# Nanobody substitutions against a WYL domain-containing protein

The target is a WYL domain-containing protein from Eubacteriales.

Target sequence: MKVLRKPIEAIVFFDLEGNPVPVRFRYLDDRSELITVKVDRVIKKELDKFAGNRMLKFTCQTRIGNLVKPFELRFEIDTSRWYIYKI

Starting nanobody, numbered sequentially rather than by an antibody scheme: QVQLVESGGALVQPGGSLRLSCAASGFTSSIRVTRWYRQAPGKEREWVAGIYLRSGSTSYEDSVEGRFTISRDDARNTVYLQMNSLKPEDTAVYYCAATERTLDFSNRRYWGQGTQVTVSS

Here is the predicted structure of the unmutated complex.
């Protein structure tokens, strides 16, 4: 598993308490293709603090045919930026 | 409502060069990515090169890297593929594809009709 810190575009649902729930994200792959990934399941959500930088870590899954693929998204609270960290 | 027209395909000798063009027309302002593919007889269509039009960032399939260069002329809505050091294995119909960045993340794709490149003595 490689650790990546790649910025992504995300469609996000915010609940009535303002908590983000990622729904879909899009990134540019190594072949210059725009790839859309559905977030089919959020397994775990954790708050991560490092040097005052608060990030929400989402352990997620997507289903591609019969394959379930895990990945990690992070939401930088202070900037509202989304990243994919693990594929 | 985007049309792509490839041009520049020809018969060339091994070691030769060609420049292919992919001219885009219609509602092109939301096109973000242009990619080149090729398809040899009896084989599947394969990716060759791509360019992210906003940054100019490029990518290449391993067998063409160093020989092929993808570039863009924004004023003409045209993407080019400069092909140098051509080999018989580069013989194929070359297609361009453009990807629209949509707000719903559907990423609509458009294809040209292709241009034939033949490399033989």
């Amino acid at each position: 598993m490689k650790v990546l810190r790649k910025p992504i575009e995300a469609i996000v649902f915010f609940d009535l308490e303002g908590n983000p729930v990622p729904v879909r994200f899009r990134y540019l792959d190594d072949r210059s293709e725009l790839i859309t990934v559905k977030v089919d399941r959020v397994i775990k959500k954790e708050l991560d603090k490092f040097a005052g930088n608060r990030m929400l870590k989402f352990t997620c899954q997507t289903r591609i045919g019969n394959l379930v693929k895990p990945f990690e998204l992070r939401f930088e609270i202070d900037t509202s930026r989304w990243y994919i960290y693990k594929i | 409502q985007v049309q792509l027209v490839e041009s520049g395909g020809a018969l060339v000798q091994p070691g030769g060069s060609l420049r292919l063009s992919c001219a885009a027309s219609g509602f092109t302002s939301s096109i973000r990515v242009t990619r080149w593919y090729r398809q040899a007889p009896g084989k599947e269509r394969e990716w060759v090169a791509g360019i992210y039009l906003r940054s100019g960032s490029t990518s290449y399939e391993d067998s063409v890297e160093g020989r092929f260069t993808i570039s863009r002329d924004d004023a003409r809505n045209t993407v080019y593929l400069q092909m140098n050091s051509l080999k018989p294995e580069d013989t194929a119909v070359y297609y361009c594809a453009a990807t629209e960045r949509t707000l719903d993340f559907s990423n609509r794709r458009y294809w040209g009709q292709g241009t034939q490149v033949t490399v033989s003595s």

All structures and changes in binding described here come from computation, not measurement.

## Step 1: F to V at position 105

For F to V at position 105, the model expects binding to fall sharply. In the starting design, our first baseline, this CDR3 ring lies against target E9, A10, I11, R24, F25, R26 and T36, while its backbone hydrogen-bonds to T36. The variant cannot be placed reliably, probably because valine is too short to cover that patch of strands.

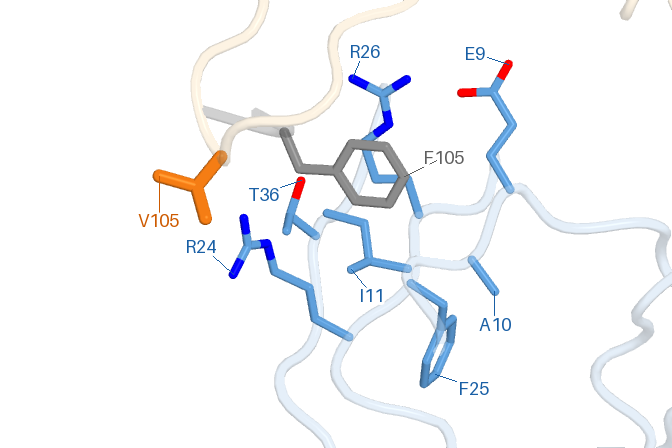
F to V at position 105, with the old side chain gray, the new one orange and target residues, including I11, F25 and R26, blue. Dashes in these pictures mark polar contacts in a single prediction; only those that persist from model to model count as bonds in the text.

## Step 2: R to Y at position 35, D to W at position 104

Together, R to Y at position 35 and D to W at position 104 are likely very detrimental to binding. In CDR1, R35 forms a salt bridge with target E33 and hydrogen-bonds to the backbone of target R31, whereas CDR3's D104 only grazes target I11 and R24. No dependable complex emerges. Losing the arginine is the likelier cause, though the pair cannot establish that.

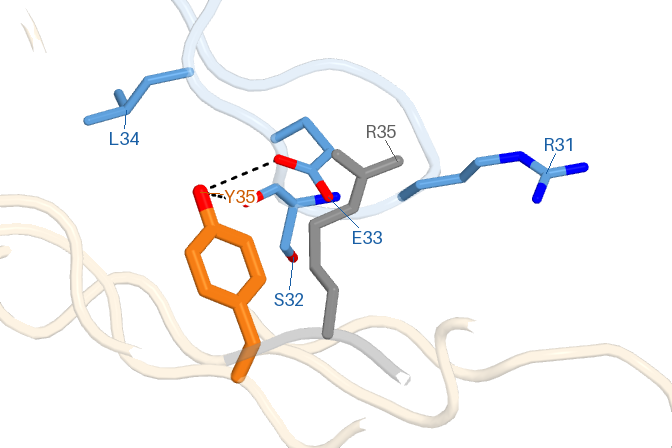
R to Y at position 35, beside target R31, S32, E33 and L34.

## Step 3: T to I at position 99, R to K at position 101

The variant with T to I at position 99 and R to K at position 101 shows a predicted affinity gain and becomes the baseline. Both sit in CDR3. I99 rests on target L34 as threonine did, offering a more hydrophobic partner. K101 keeps the salt bridge to target E9, remains near the like charge of R26, and adds packing against R26 and L34. Better burial of that leucine may explain the gain, although binder V33 loses contact with it.

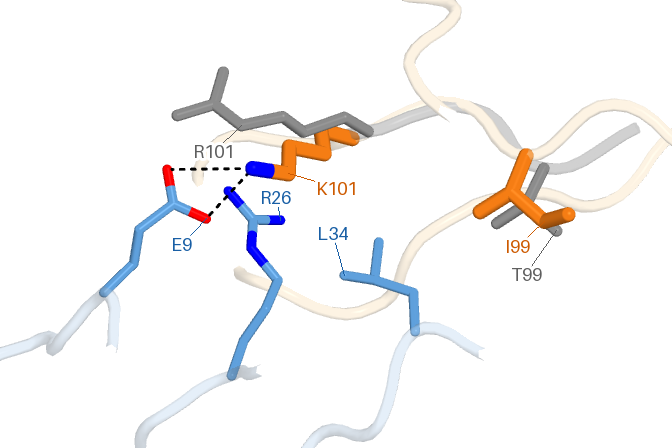
T to I at position 99 and R to K at position 101, with target E9, R26 and L34.

## Step 4: R to S at position 35

Against the new baseline, R to S at position 35 greatly lowers predicted affinity. R35 bonds to the backbone of target R31 and S32 and pairs with E33. Serine has neither the reach nor the charge for this, which plausibly explains why the model finds no convincing binding mode.

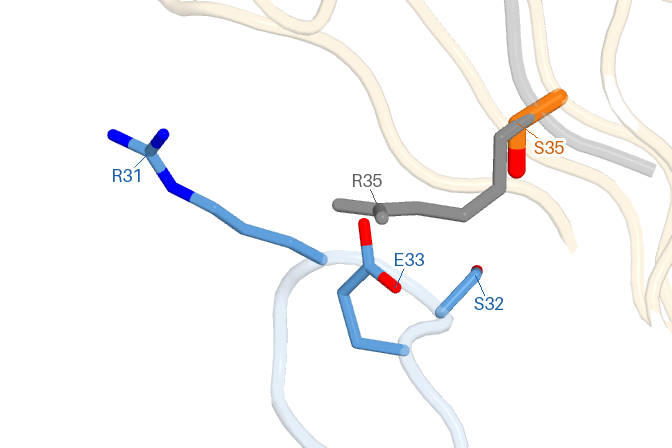
R to S at position 35, with target R31, S32 and E33.

## Step 5: S to M at position 59, D to G at position 104

Combining S to M at position 59 with D to G at position 104 leaves the binder's modelled hold much looser. S59, in CDR2, touches target R31 and hydrogen-bonds to S32, and the backbone of binder D104 now bonds to target R24. The variant's placement is uncertain, but methionine lacks the hydroxyl and glycine may make CDR3 too flexible.

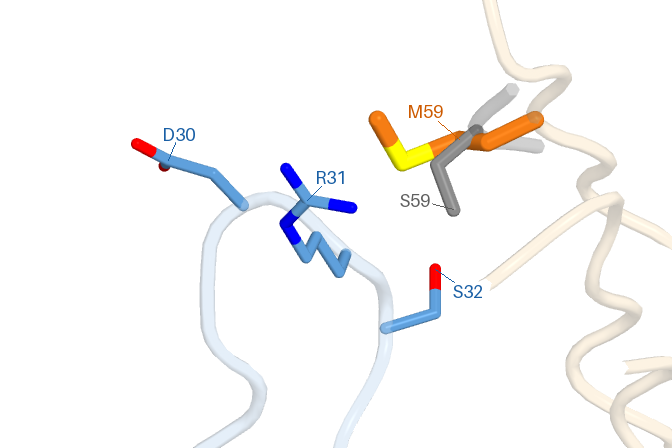
S to M at position 59, near target D30, R31 and S32.

## Step 6: K to T at position 101, F to M at position 105

With K to T at position 101 and F to M at position 105, binding is expected to drop steeply. Threonine cannot reproduce the salt bridge to target E9, and methionine lacks the flat ring that lies against target I11 and F25. Without a trustworthy structure, either or both could be responsible.

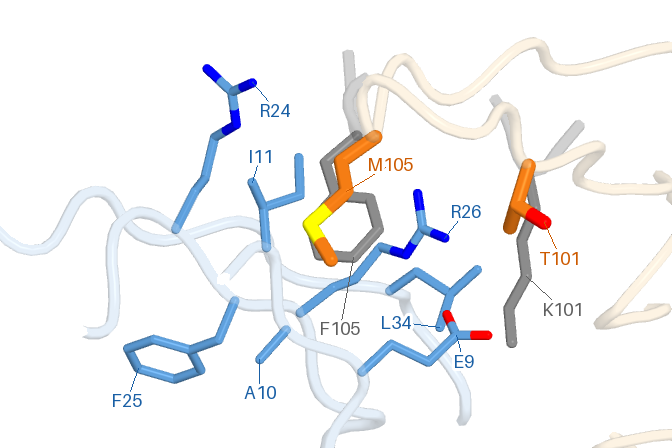
K to T at position 101 and F to M at position 105, with target residues including E9, I11, F25 and L34.

## Step 7: I to R at position 51, S to Q at position 59

The CDR2 pair I to R at position 51 and S to Q at position 59 is likely to harm binding badly. I51 only brushes target S32, while S59 hydrogen-bonds to it. The new contacts are unresolved; glutamine may be too long for that bond, and arginine may disturb the nanobody's own packing.

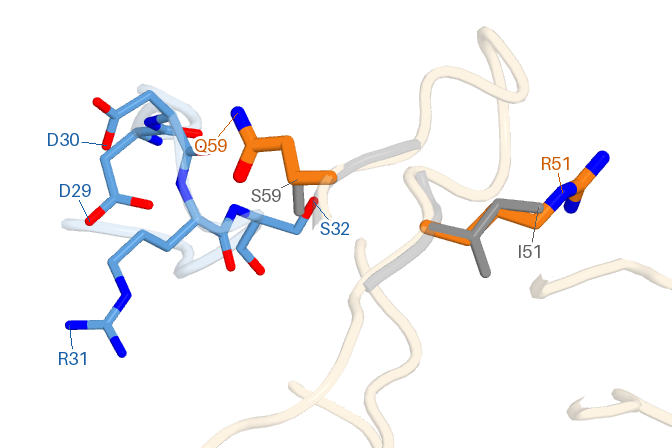
I to R at position 51 and S to Q at position 59, laid onto the earlier design's pose beside target D29 to S32.

## Step 8: K to P at position 101

K to P at position 101 brings a predicted gain in affinity and is carried forward. Proline gives up the salt bridge to target E9 and only skims R26 and L34. Binder R32, in CDR1, takes over both the pairing with E9 and the proximity to R26. The contacts alone do not explain the gain; proline may stiffen CDR3 in a suitable shape.

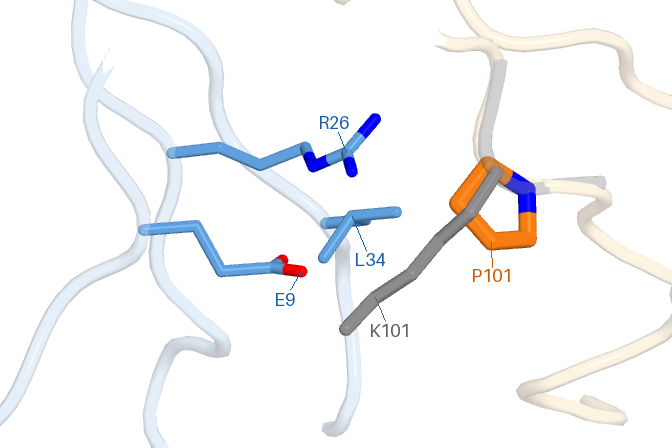
K to P at position 101, with target E9, R26 and L34.

## Step 9: G to Q at position 50, R to K at position 109

Relative to the baseline, G to Q at position 50 with R to K at position 109 lowers computed affinity severely. G50, in CDR2, lies just against target S32, and CDR3's R109 forms a salt bridge with target E33. The model settles on no clear arrangement. Glutamine could crowd the interface, while lysine keeps the charge but may miss arginine's geometry.

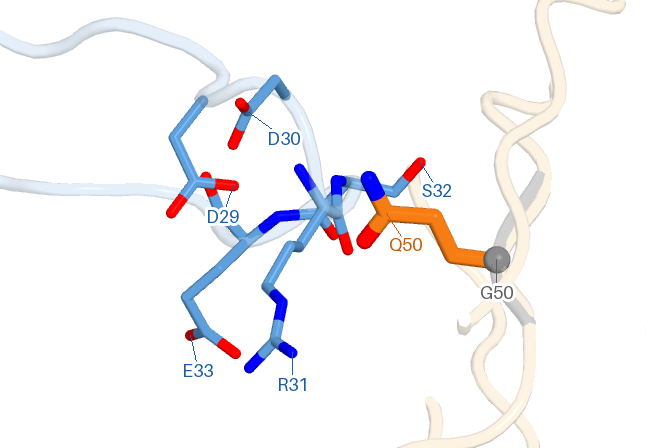
G to Q at position 50, superimposed on the earlier design's pose near target D29 to E33.

## Step 10: L to N at position 103, F to W at position 105

L to N at position 103 plus F to W at position 105 leaves the predicted grip far weaker. CDR3's L103 makes only glancing contact with target I11, whereas F105 fits against I11, F25 and their neighbours. Tryptophan may be too large there, but the variant has no reliable structure and asparagine could contribute.

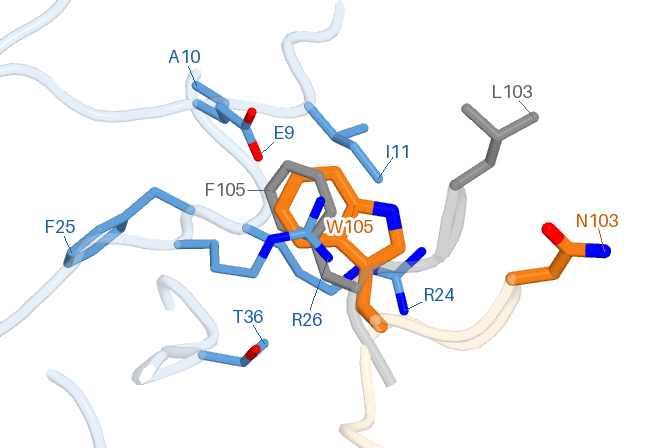
L to N at position 103 and F to W at position 105, with target residues including I11, R24 and F25.

## Step 11: R to M at position 32, S to K at position 59

For R to M at position 32 and S to K at position 59, the model expects binding to hold about level, so the baseline stays. M32 trades the salt bridge with target E9 for packing against L28 and L34. K59 leaves target R31 and S32 for D30, and binder R35 loses its bonds to the target backbone. The new hydrophobic contacts may offset the polar losses.

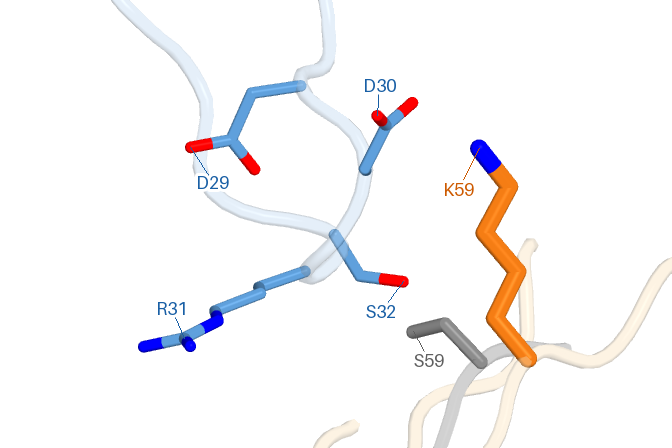
S to K at position 59, near target D29, D30, R31 and S32.

## Step 12: I to D at position 99

I to D at position 99 is likely highly detrimental to binding. Isoleucine sits against target L34, and with aspartate the model cannot dock the nanobody convincingly. Since threonine also packs here, the problem is presumably the cost of burying a charge beside a leucine.

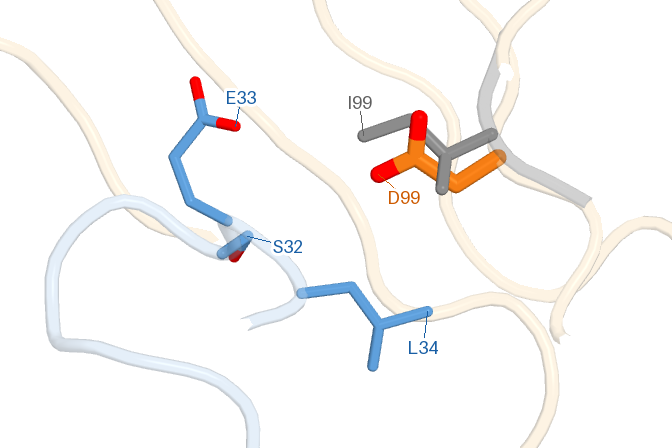
I to D at position 99, with target S32, E33 and L34.

## Step 13: S to G at position 30

The variant with S to G at position 30 has roughly the baseline's predicted affinity and is not kept. Neither residue makes a lasting contact with the target from this CDR1 position, which fits the neutral result.

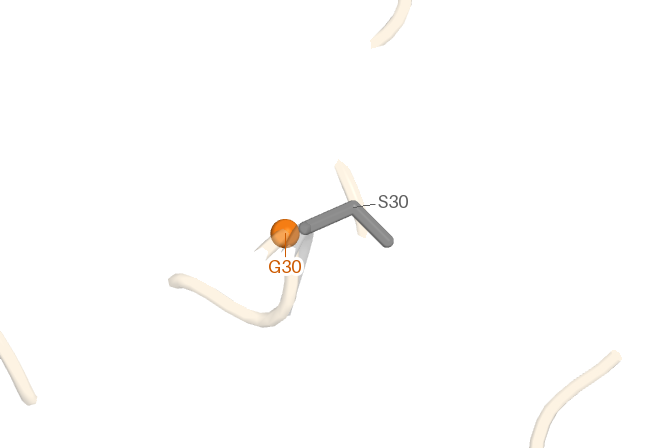
S to G at position 30, with no target residue close enough to draw.

## Step 14: Y to D at position 52, S to T at position 59

Compared with the baseline, Y to D at position 52 with S to T at position 59 raises predicted affinity, and both are carried forward. In CDR2, D52 still touches target L28, and T59 preserves the contact with target R31 and the hydrogen bond to S32. Binder R32 leaves target E9 and joins binder V33 against L28, while P101 settles onto target L34. A smaller residue at 52 may let its neighbours close in, but neither substitution is tested alone.

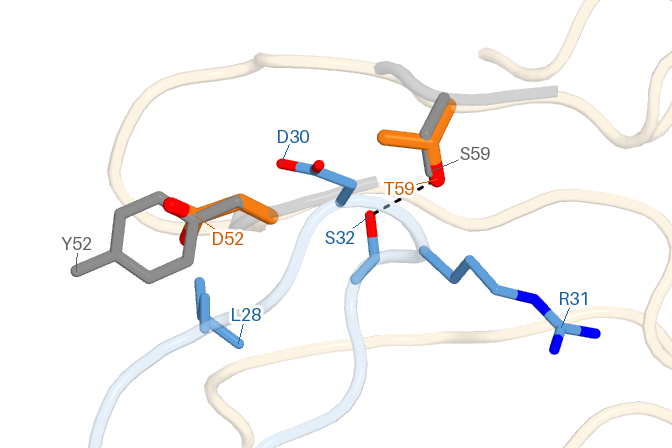
Y to D at position 52 and S to T at position 59, with target L28, D30, R31 and S32.

## Step 15: R to Y at position 35, F to T at position 105

R to Y at position 35 with F to T at position 105 greatly loosens the computed hold. Tyrosine cannot form the salt bridge to target E33, and threonine offers little surface to the patch around target F25. No credible complex results, consistent with the earlier single substitutions at both positions.

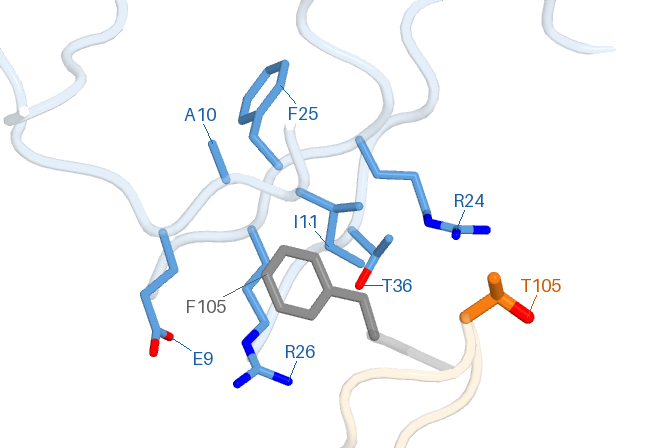
F to T at position 105, laid onto the earlier design's pose by target residues including I11, F25 and R26.

## Step 16: P to L at position 101

For P to L at position 101, the model expects binding to fall. Leucine keeps proline's contact with target L34 and adds R26, and binder R32 regains target E9. However, binder F105 loses its backbone hydrogen bond to target T36, suggesting that leucine shifts the loop.

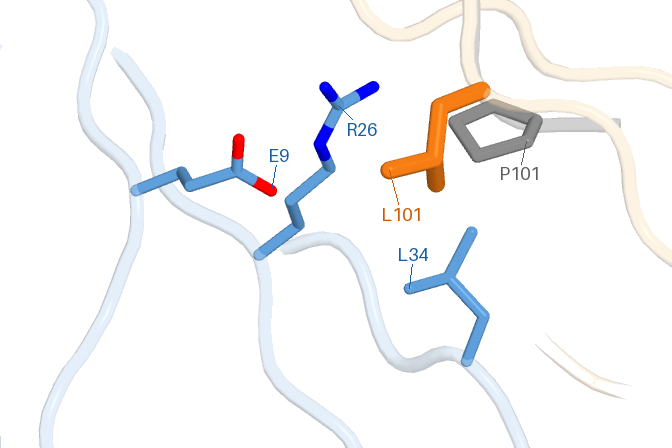
P to L at position 101, with target E9, R26 and L34.

## Step 17: P to W at position 101

P to W at position 101 is likely to be very damaging to binding. Where proline meets target L34, tryptophan also lies against E9 and R26 and hydrogen-bonds to E9. Yet the bond from F105 to target T36 disappears again. The extra local contact seems not to repay a disturbed CDR3.

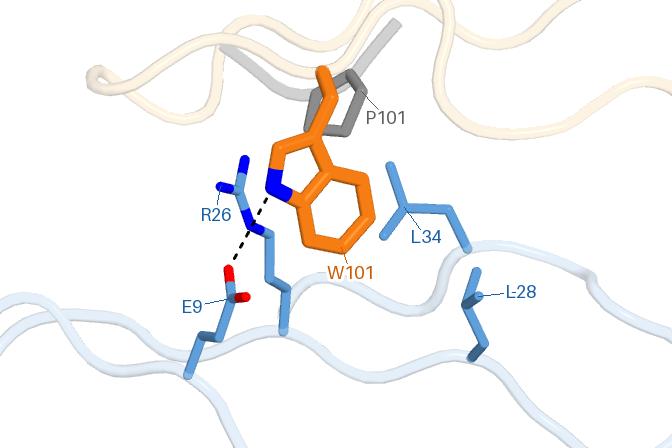
P to W at position 101, with target E9, R26, L28 and L34.

## Step 18: R to G at position 35, F to Y at position 105

The variant with R to G at position 35 and F to Y at position 105 shows a large predicted affinity loss. Y105 retains phenylalanine's contacts and adds a hydrogen bond to the backbone of target A10. G35 abandons target R31, S32 and E33, although binder Y37 picks up a bond to E33. This points toward the missing arginine without clearing the tyrosine at 105.

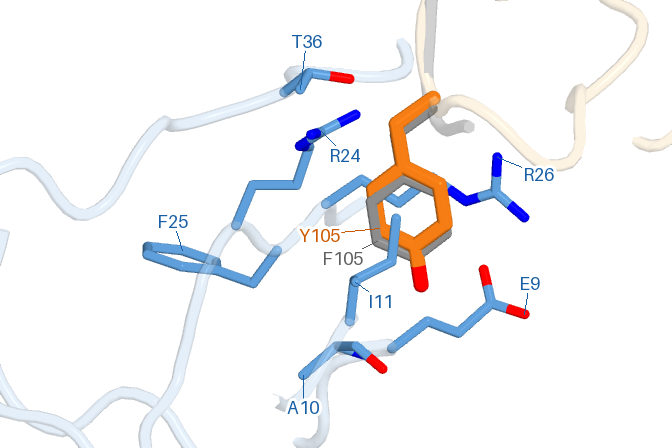
F to Y at position 105, with target residues including A10, I11, F25 and T36.

## Step 19: P to L at position 101, N to E at position 107

P to L at position 101 with N to E at position 107 leaves the predicted hold much looser. In CDR3, E107 forfeits asparagine's hydrogen bonds to target R26 and T36 and brings a negative charge near E33. L101 again reaches target R26, and F105 again loses its backbone bond. Leucine alone costs less, so glutamate probably adds to the damage.

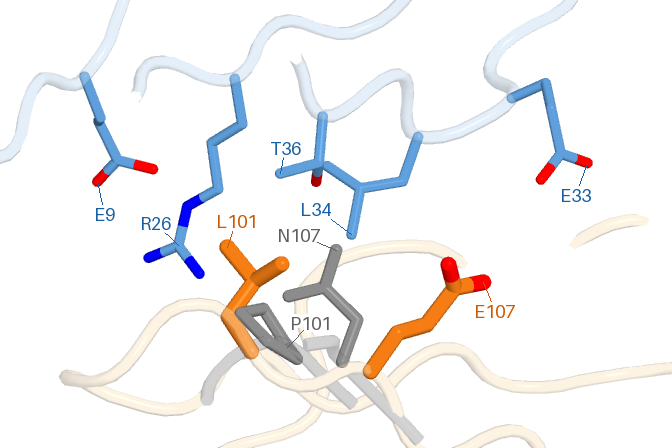
P to L at position 101 and N to E at position 107, with target E9, R26, E33, L34 and T36.

## The final design and what the target favors

The best design is that of step 14, which differs from the start by D52, T59, I99 and P101. It is predicted to bind far better than the start, with moderate confidence in the modelled interface.

Final sequence: QVQLVESGGALVQPGGSLRLSCAASGFTSSIRVTRWYRQAPGKEREWVAGIDLRSGSTTYEDSVEGRFTISRDDARNTVYLQMNSLKPEDTAVYYCAAIEPTLDFSNRRYWGQGTQVTVSS

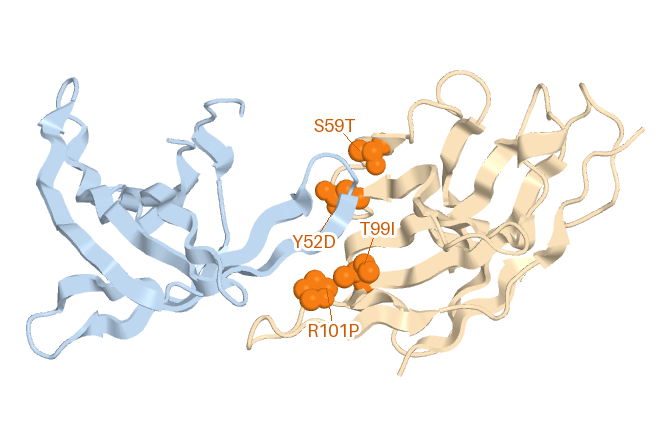
The final complex, with the target pale blue, the binder pale orange and side chains that differ from the start as orange spheres.

The predictions favor two anchors on the binder: phenylalanine at 105, spread across the target strands around I11 and F25, and arginine at 35, pairing with target E33 and bonding to the backbone just before it. Every variant that replaces either fares much worse.

Around these, they favor an uncharged, preferably hydrophobic residue at 99 against target L34, proline at 101, and asparagine at 107 to bond with target R26 and T36. A small hydroxyl-bearing residue at 59 suits target S32, and threonine there does well alongside aspartate at 52. Arginine at 109 also pairs with target E33, though its contribution is never isolated.

They argue against acidic residues at 99 or 107 and bulky hydrophobic ones at 101. Added contacts at 101 do not improve predicted binding when the backbone bond between binder F105 and target T36 is lost.